A phenylalanine on a β-strand is the landmark of this site on sporulation protein YabP from Eubacteriales. It is the site's only aromatic residue, and its neighbours include valines, leucines and several acidic side chains. The binder is a nanobody, and every structure described here, like every gain, loss or lack of change, is a computational estimate rather than a measurement.

Target sequence: MSEKEERIHKVIMEDRKLLRITGVRKVSSFDTKEIVLDTVKGGLVIKGQDLGVQNLNLENSELEIEGQVDILSYLTGRSKESSGRGVWERVFK

Starting nanobody: QVQLQESGGGLVQAGGSLRLSCAASGSTSSIKYVGWYRQAPGKEREQVAGIFKNGATLYADSVKGRFTISRDNDTVYLQMNSLKPEDTAVYYCAAQTRPGGTRISGMQYWGQGTQVTVSS

Predicted complex (target, then binder):
């Protein structure tokens, strides 16, 4: 594990069409309607239409998503789960 | 200019495996992303998997764990394991030399497609 640089997690959205996200560890799943990220601040689900990854640079912990962005939702796998539980990972299947 | 040629498609029984290849030629050093896409009859073309120039990979949720994309020089491979009849489609490779990412509307170069048929 590199401890090269700690990266702050930022999400910048332009016009609901472009997301620039830092602090990304990996892309957990990816699809034109949903992208799931593992970030330094937890899992992040992005839902929308015609989504695509425009730029992915995991060495710098960055990525850009383009498309029509409808929902951003954080998954808190360790917290009190007040509600974002899982989200759906739900759920226990 | 970039040219893409797919190979490796065919007929296979459910549970089987196939390995697709996408050979790129021409100005290949300018390629920033190569993706595999598929289209079944009556369906929209959809993303399957892709690999960026820096080696990062992405997978559609429907194939994650079963398909693996990799690159060796100018050839990109898609290893498809545990195939199901629903994987039947024409598979296309596509390449992007400009910032535009994985979106179908942004792909600049497309191969001609290779048919994959999974029978039960």
């Amino acid at each position: 594990m590199s401890e090269k640089e700690e990266r702050i997690h930022k999400v910048i959205m332009e016009d609901r069409k472009l997301l620039r996200i830092t602090g990304v560890r990996k892309v957990s799943s990816f699809d034109t309607k949903e992208i799931v990220l593992d970030t330094v601040k937890g899992g992040l689900v992005i839902k929308g239409q015609d989504l695509g990854v425009q730029n992915l640079n995991l060495e710098n912990s960055e990525l850009e998503i383009e498309g029509q962005v409808d929902i951003l939702s954080y998954l808190t796998g360790r917290s009190k789960e007040s509600s974002g539980r899982g989200v759906w990972e739900r759920v226990f299947k | 200019q970039v040219q893409l040629q797919e190979s490796g498609g065919g007929l296979v029984q459910a549970g089987g495996s196939l390995r697709l290849s996408c050979a790129a030629s021409g100005s290949t050093s300018s390629i920033k992303y190569v993706g595999w896409y598929r289209q079944a009859p009556g369906k929209e073309r959809e993303q399957v998997a892709g690999i960026f120039k820096n080696g990062a990979t992405l997978y559609a949720d429907s194939v994650k764990g079963r398909f693996t994309i990799s690159r060796d020089n100018d050839t990109v491979y898609l290893q498809m394991n545990s195939l199901k009849p629903e994987d039947t489609a024409v598979y296309y490779c596509a390449a992007q030399t400009r910032p535009g990412g994985t979106r179908i509307s942004g792909m600049q170069y497309w191969g001609q497609g290779t048919q994959v048929t999974v029978s039960s």

Numbering runs sequentially along each chain, without an antibody scheme. At the start, the nanobody's CDR2 residues Phe52, Ala56 and Leu58 cover a hydrophobic patch formed by the target's Val27, Phe30, Val53 and Leu56. In CDR3, Thr102 pairs with the backbone of target Val53, while Arg103 reaches target Asp50 and Glu66. Framework residue Gln47 also rests against target Phe30. Each trial is made from the running best and compared with it.

The first trial, L58Y, lowers predicted affinity. The original CDR2 leucine sits against target Val27, Phe30, Val53 and Leu56, whereas the tyrosine variant cannot be placed reliably. A larger, rigid ring with a polar tip may fit this patch poorly.

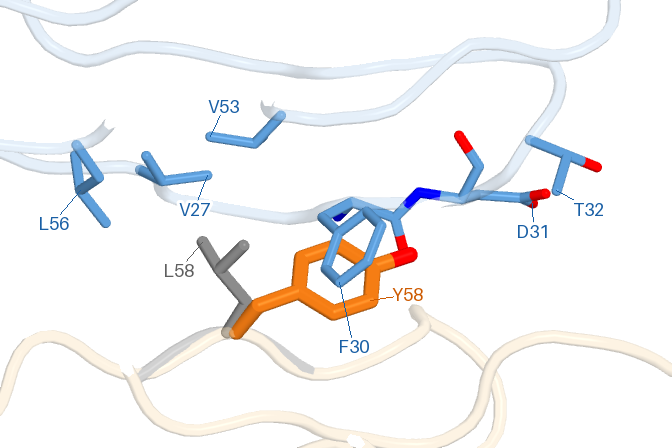
L58Y overlaid on the earlier pose, with the old side chain in gray, the new one in orange, and target residues including Val27, Phe30, Val53 and Leu56 in blue. Here and below, any dashes link polar atoms that lie close in one sampled model; the text follows the consensus of the predictions, so the two can differ.

L58R is also expected to give a weaker binder. No dependable pose emerges to show what replaces the leucine's contacts, but burying a charge among nonpolar side chains is usually costly. Leu58 stays.

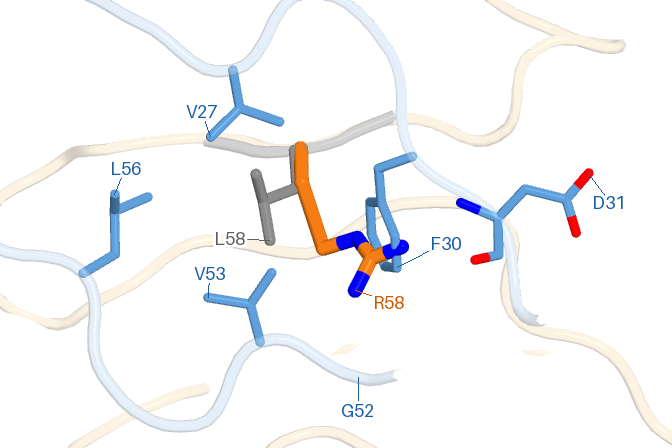
L58R laid onto the earlier pose, near target Val27, Phe30, Val53 and Leu56.

With R103G in CDR3, predicted affinity is lower. The arginine forms salt bridges with target Asp50 and Glu66 and a hydrogen bond to the Asp50 backbone. The variant's placement is uncertain, but glycine offers nothing to these carboxylates, which probably accounts for the loss.

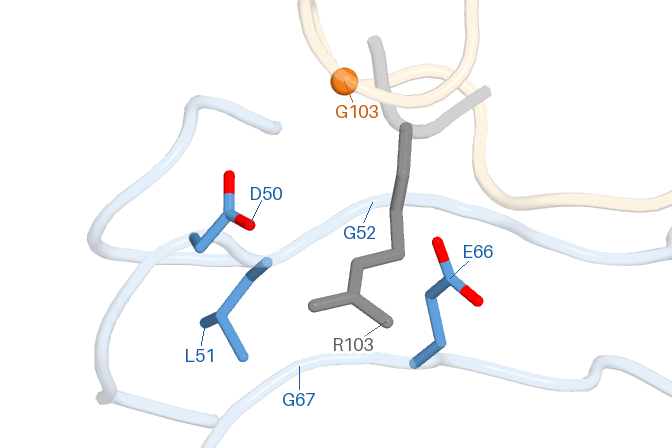
R103G beside target Asp50, Gly52 and Glu66.

R103S+G106R leaves predicted affinity about the same. Ser103 only grazes target Asp50, Leu51 and Gly52, giving up the arginine's salt bridges. Further along CDR3, Arg106 packs against target Glu66 and forms a salt bridge with it, where glycine had no lasting contact. The relocated charge may compensate for the lost one, but neither replacement is kept.

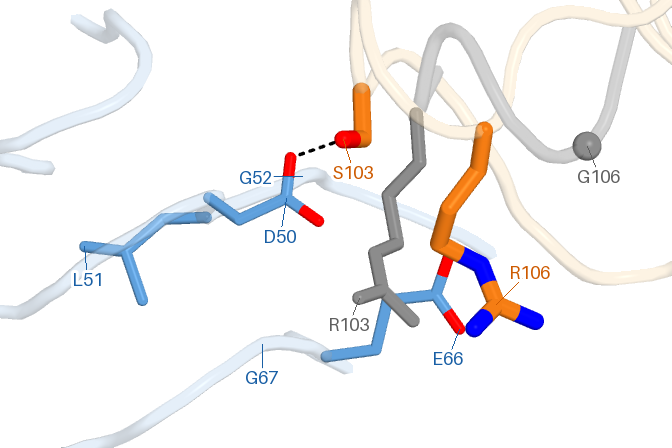
R103S+G106R with target Asp50, Leu51, Gly52 and Glu66.

The T102G variant is expected to be a weaker binder. The binder's threonine touches target Phe30 and Val53 and hydrogen-bonds to the Val53 backbone, while the glycine version has no trustworthy pose. Removing the side chain plausibly costs packing and loosens the loop where it meets the target strand.

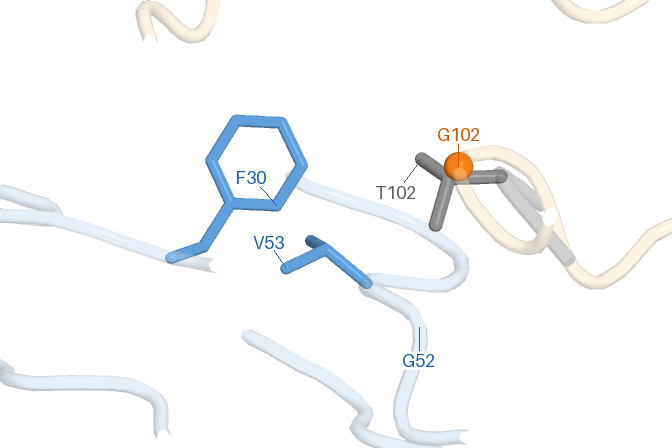
T102G next to target Phe30, Gly52 and Val53.

K32N+T102S raises predicted affinity and becomes the running best. Position 32, in CDR1, has no stable target contact before or after. Ser102 keeps the threonine's hydrogen bonds and its contact with target Phe30 but no longer packs against Val53, and binder Arg103 gains packing against target Asp50. The smaller side chain may let the loop settle better, although neither replacement is tested alone, so neither can take the credit.

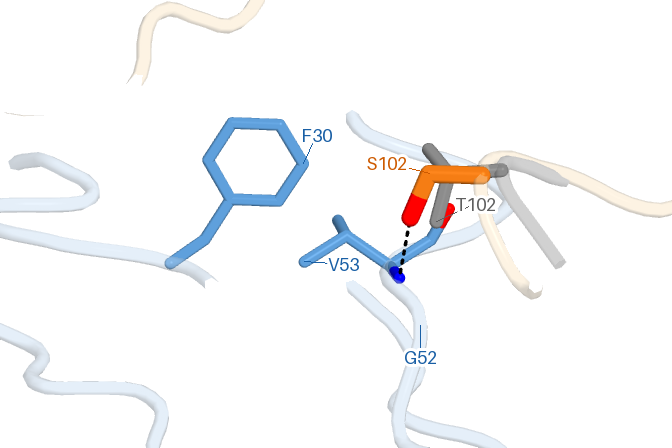
T102S next to target Phe30, Gly52 and Val53.

Predicted affinity is higher again with T97S, which is carried forward. Neither threonine nor serine at this CDR3 position makes steady contact with the target. Nearby, however, binder Pro99 now rests on target Gln54, and binder Gly100 forms a backbone hydrogen bond with target Asn55. The benefit therefore looks indirect, perhaps arising from a change in loop shape.

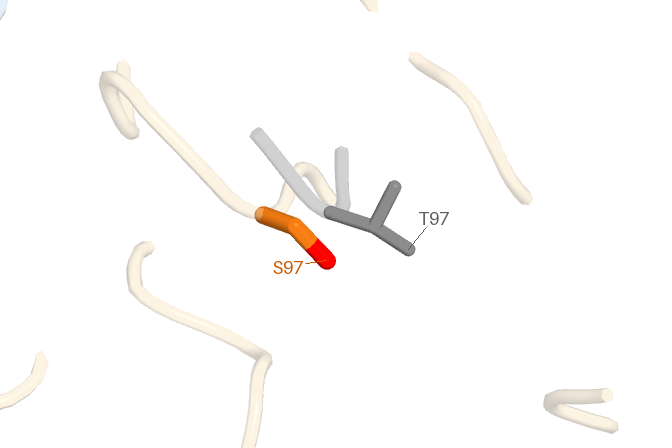
T97S, with no target residue near enough to draw.

S102N is expected to make a much weaker binder. Asparagine preserves the serine's hydrogen bonds to target Val53 but loses its contact with Phe30. Although binder Arg103 picks up target Gly52, binder Phe52 and Pro99 both leave target Gln54, and Gln47 loses its bond to the backbone of target Leu51. The larger amide seems to disturb the surrounding interface.

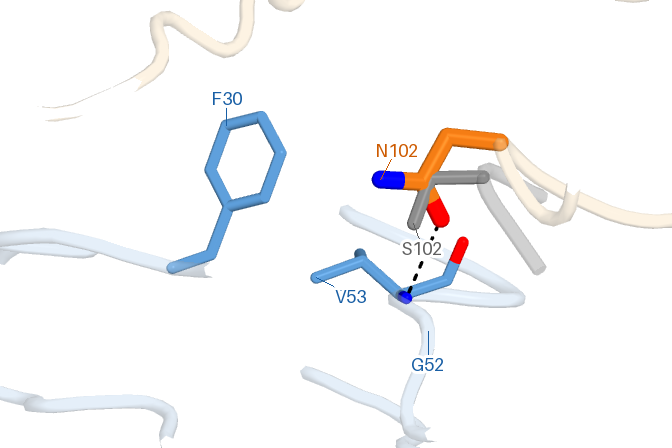
S102N beside target Phe30, Gly52 and Val53.

For K53Q+S102N, predicted affinity is far lower. Lys53 in CDR2 has no regular target contact to lose, and the double variant cannot be positioned with confidence. S102N alone causes a large drop, so it could explain this one, and the effect of K53Q remains unknown.

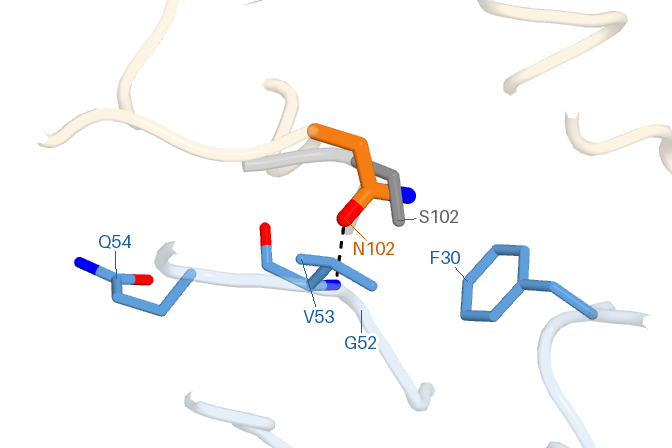
S102N with target Phe30, Gly52, Val53 and Gln54.

F52L sharply lowers predicted affinity. The CDR2 phenylalanine lies across target Val53, Gln54 and Leu56, and the leucine variant finds no convincing pose. Hydrophobicity alone appears insufficient here, perhaps because leucine lacks the ring's broad, flat face.

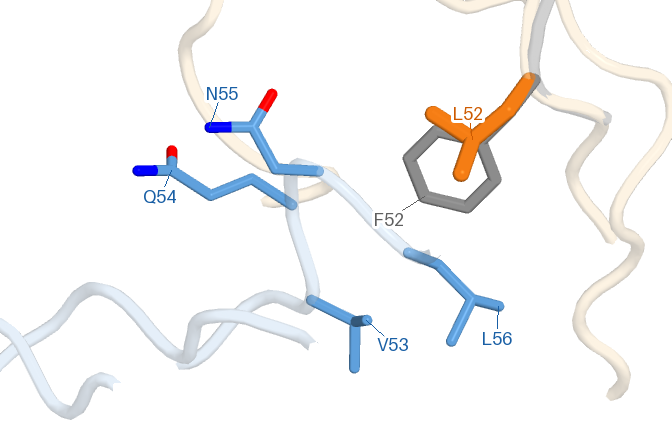
F52L overlaid on the earlier pose, near target Val53, Gln54 and Leu56.

F52Y, too, is expected to yield a far weaker binder. Tyrosine retains the ring that meets target Val53, Gln54 and Leu56, adding only a hydroxyl, yet its binding mode is unresolved. The hydroxyl may lack room or a hydrogen-bond partner, but there are no reliable contacts to confirm this.

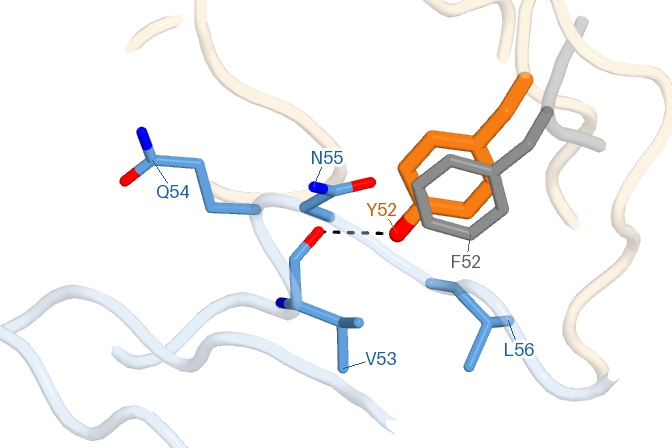
F52Y beside target Val53, Gln54, Asn55 and Leu56.

With S102W, predicted affinity is much lower. Serine fits against target Phe30 while bonding to the Val53 backbone, and the tryptophan variant has no settled placement. An indole is probably too bulky where the two main chains approach so closely.

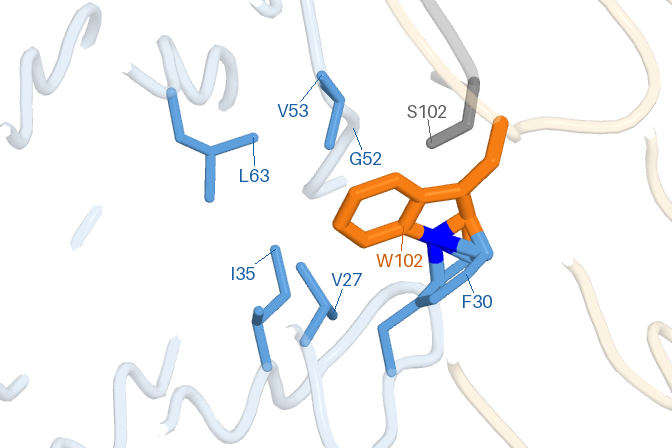
S102W among target Val27, Phe30, Ile35, Val53 and Leu63.

F52E+G101S is expected to be a much weaker binder. It puts a carboxylate in place of the ring covering target Val53 and Leu56, and adds a side chain to a CDR3 glycine that just brushes target Val53 and Gln54. Charge on a nonpolar surface and a restricted loop could each hurt, but the pose is uncertain and the effects cannot be separated.

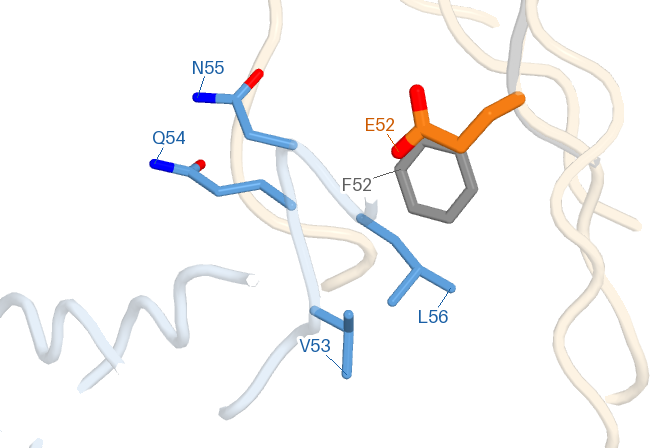
F52E laid onto the earlier pose, near target Val53, Gln54 and Leu56.

R103S on its own brings predicted affinity far lower. Serine still touches target Asp50 and Glu66, and both it and the backbone of binder Ser102 hydrogen-bond to Glu66. The salt bridges disappear, however, as do the bond to the Asp50 backbone and the one between binder Gly100 and target Asn55. Neutral hydrogen bonds seem a poor substitute for positive charge here. This fits the idea that Arg106 compensates in R103S+G106R, although that trial uses an earlier design.

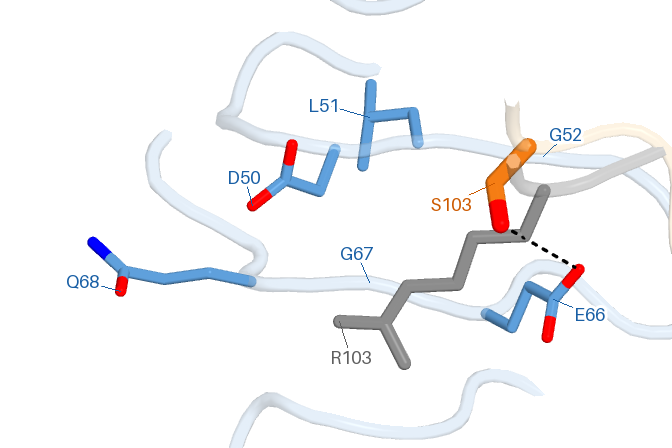
R103S with target Asp50, Glu66 and Gly67.

Predicted affinity falls steeply with F52V+S102L. The pair removes the ring lying on target Val53, Gln54 and Leu56 along with the small hydroxyl side chain beside target Phe30, and no credible pose remains. Earlier trials suggest that both positions are sensitive, but this one cannot divide the loss between them.

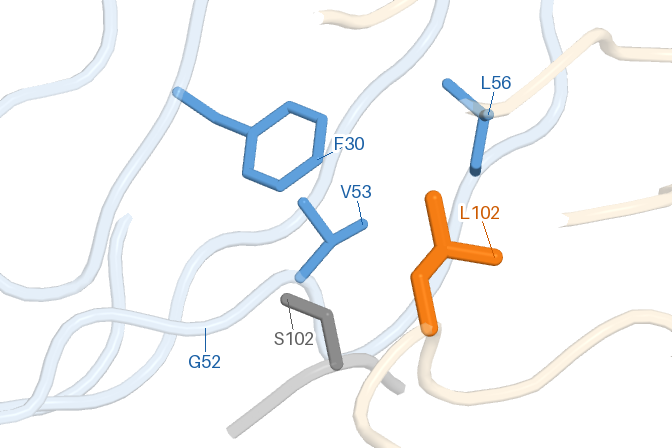
S102L near target Phe30, Gly52, Val53 and Leu56.

The S105E variant is expected to bind far more weakly. In the running best, this CDR3 serine hydrogen-bonds to target Asp50. The glutamate variant cannot be reliably placed, and repulsion between the two carboxylates is a likely reason.

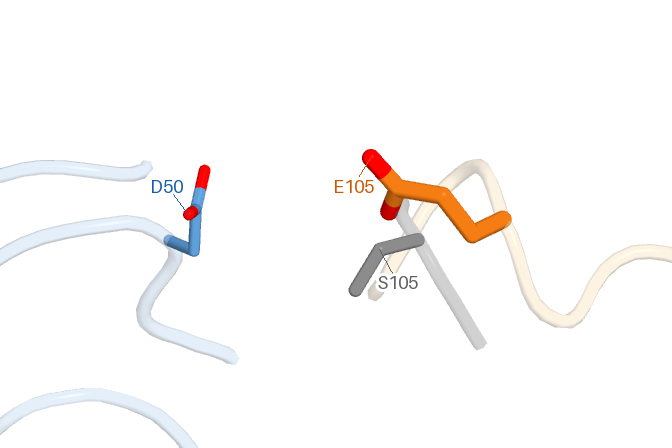
S105E beside target Asp50.

S102G gives much lower predicted affinity. Glycine only skims target Phe30 and nearby residues, and backbone pairing with target Val53 shifts to binder Gly101. Binder Tyr59 gains a backbone bond to target Phe30, but binder Gln47 and Asn54 lose theirs to target Leu51 and Leu56. As with T102G, a small hydroxyl side chain appears important, perhaps for holding the loop in register.

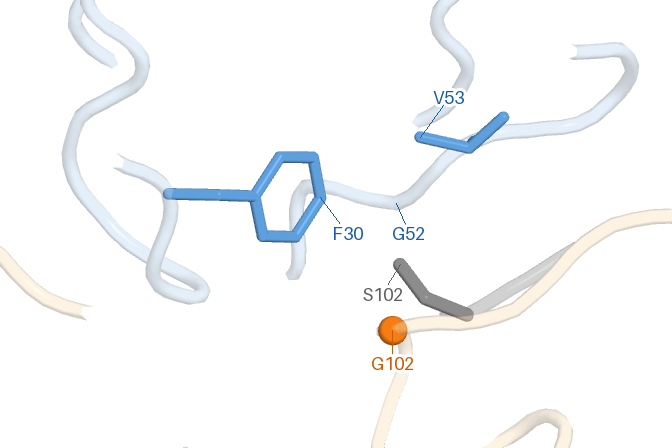
S102G next to target Phe30, Gly52 and Val53.

G106S is expected to make a stronger binder and joins the running best. Where the CDR3 glycine had no persistent contact, serine hydrogen-bonds to target Glu66, and binder Arg103 gains packing against target Gly67. A short donor seems able to reach the carboxylate without displacing the arginine's salt bridges.

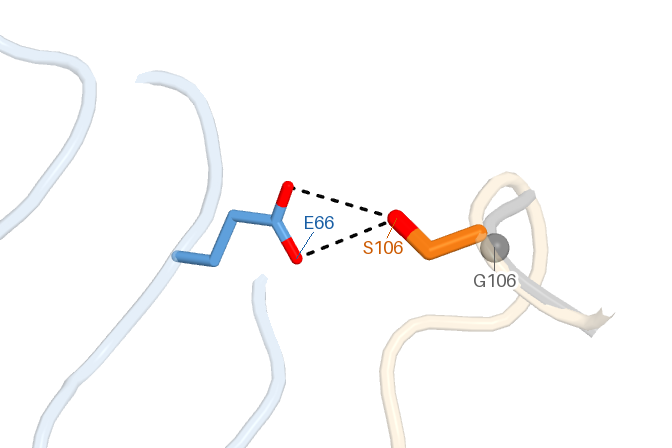
G106S beside target Glu66.

With S106Y, predicted affinity is far lower. Tyrosine leans on target Glu66 but loses the serine's hydrogen bond, and binder Pro99 and Gly100 lose their contacts with target Gln54 and Asn55. The ring probably carries its hydroxyl too far out and shifts the rest of the loop.

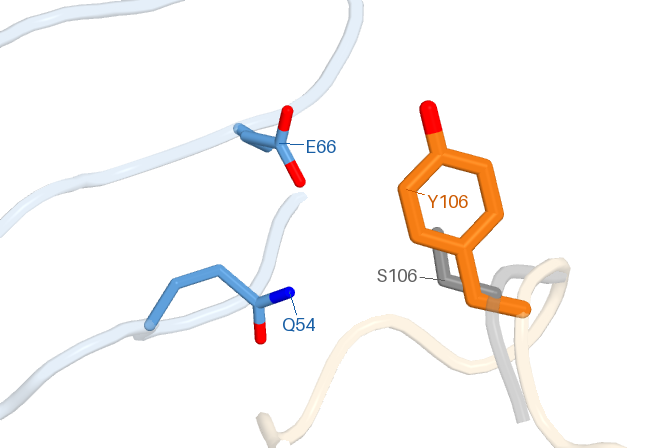
S106Y with target Gln54 and Glu66.

The best design overall is K32N+T97S+T102S+G106S. Its predicted affinity is far higher than that of the starting nanobody, and its interface is modelled with moderate confidence.

Final nanobody: QVQLQESGGGLVQAGGSLRLSCAASGSTSSINYVGWYRQAPGKEREQVAGIFKNGATLYADSVKGRFTISRDNDTVYLQMNSLKPEDTAVYYCAAQSRPGGSRISSMQYWGQGTQVTVSS

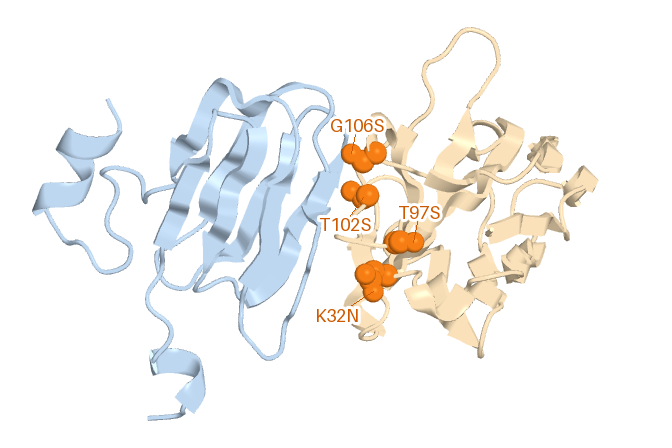
The whole final complex, with the target in pale blue, the binder in pale orange and the side chains that differ from the start as orange spheres.

Against this target, the predictions favor nonpolar cover for the hydrophobic patch, with binder Leu58 against target Val27, Phe30, Val53 and Leu56, and the plain aromatic ring of binder Phe52 over Val53, Gln54 and Leu56. Tyrosine or a charged residue is disfavored at either position, as is a smaller aliphatic side chain at 52. Where CDR3 pairs with target Val53, binder position 102 needs a small hydroxyl side chain, serine in the best design, and both glycine and bulkier residues are best avoided. Serine at binder position 97 appears to help the loop reach target Gln54 and Asn55.

At the target's acidic Asp50 and Glu66, the predictions favor a positive charge supported by short hydrogen-bond donors, supplied here by binder Arg103, Ser105 and Ser106. They argue against removing that charge without supplying another nearby, placing an acid at 105, or putting a bulky ring at 106.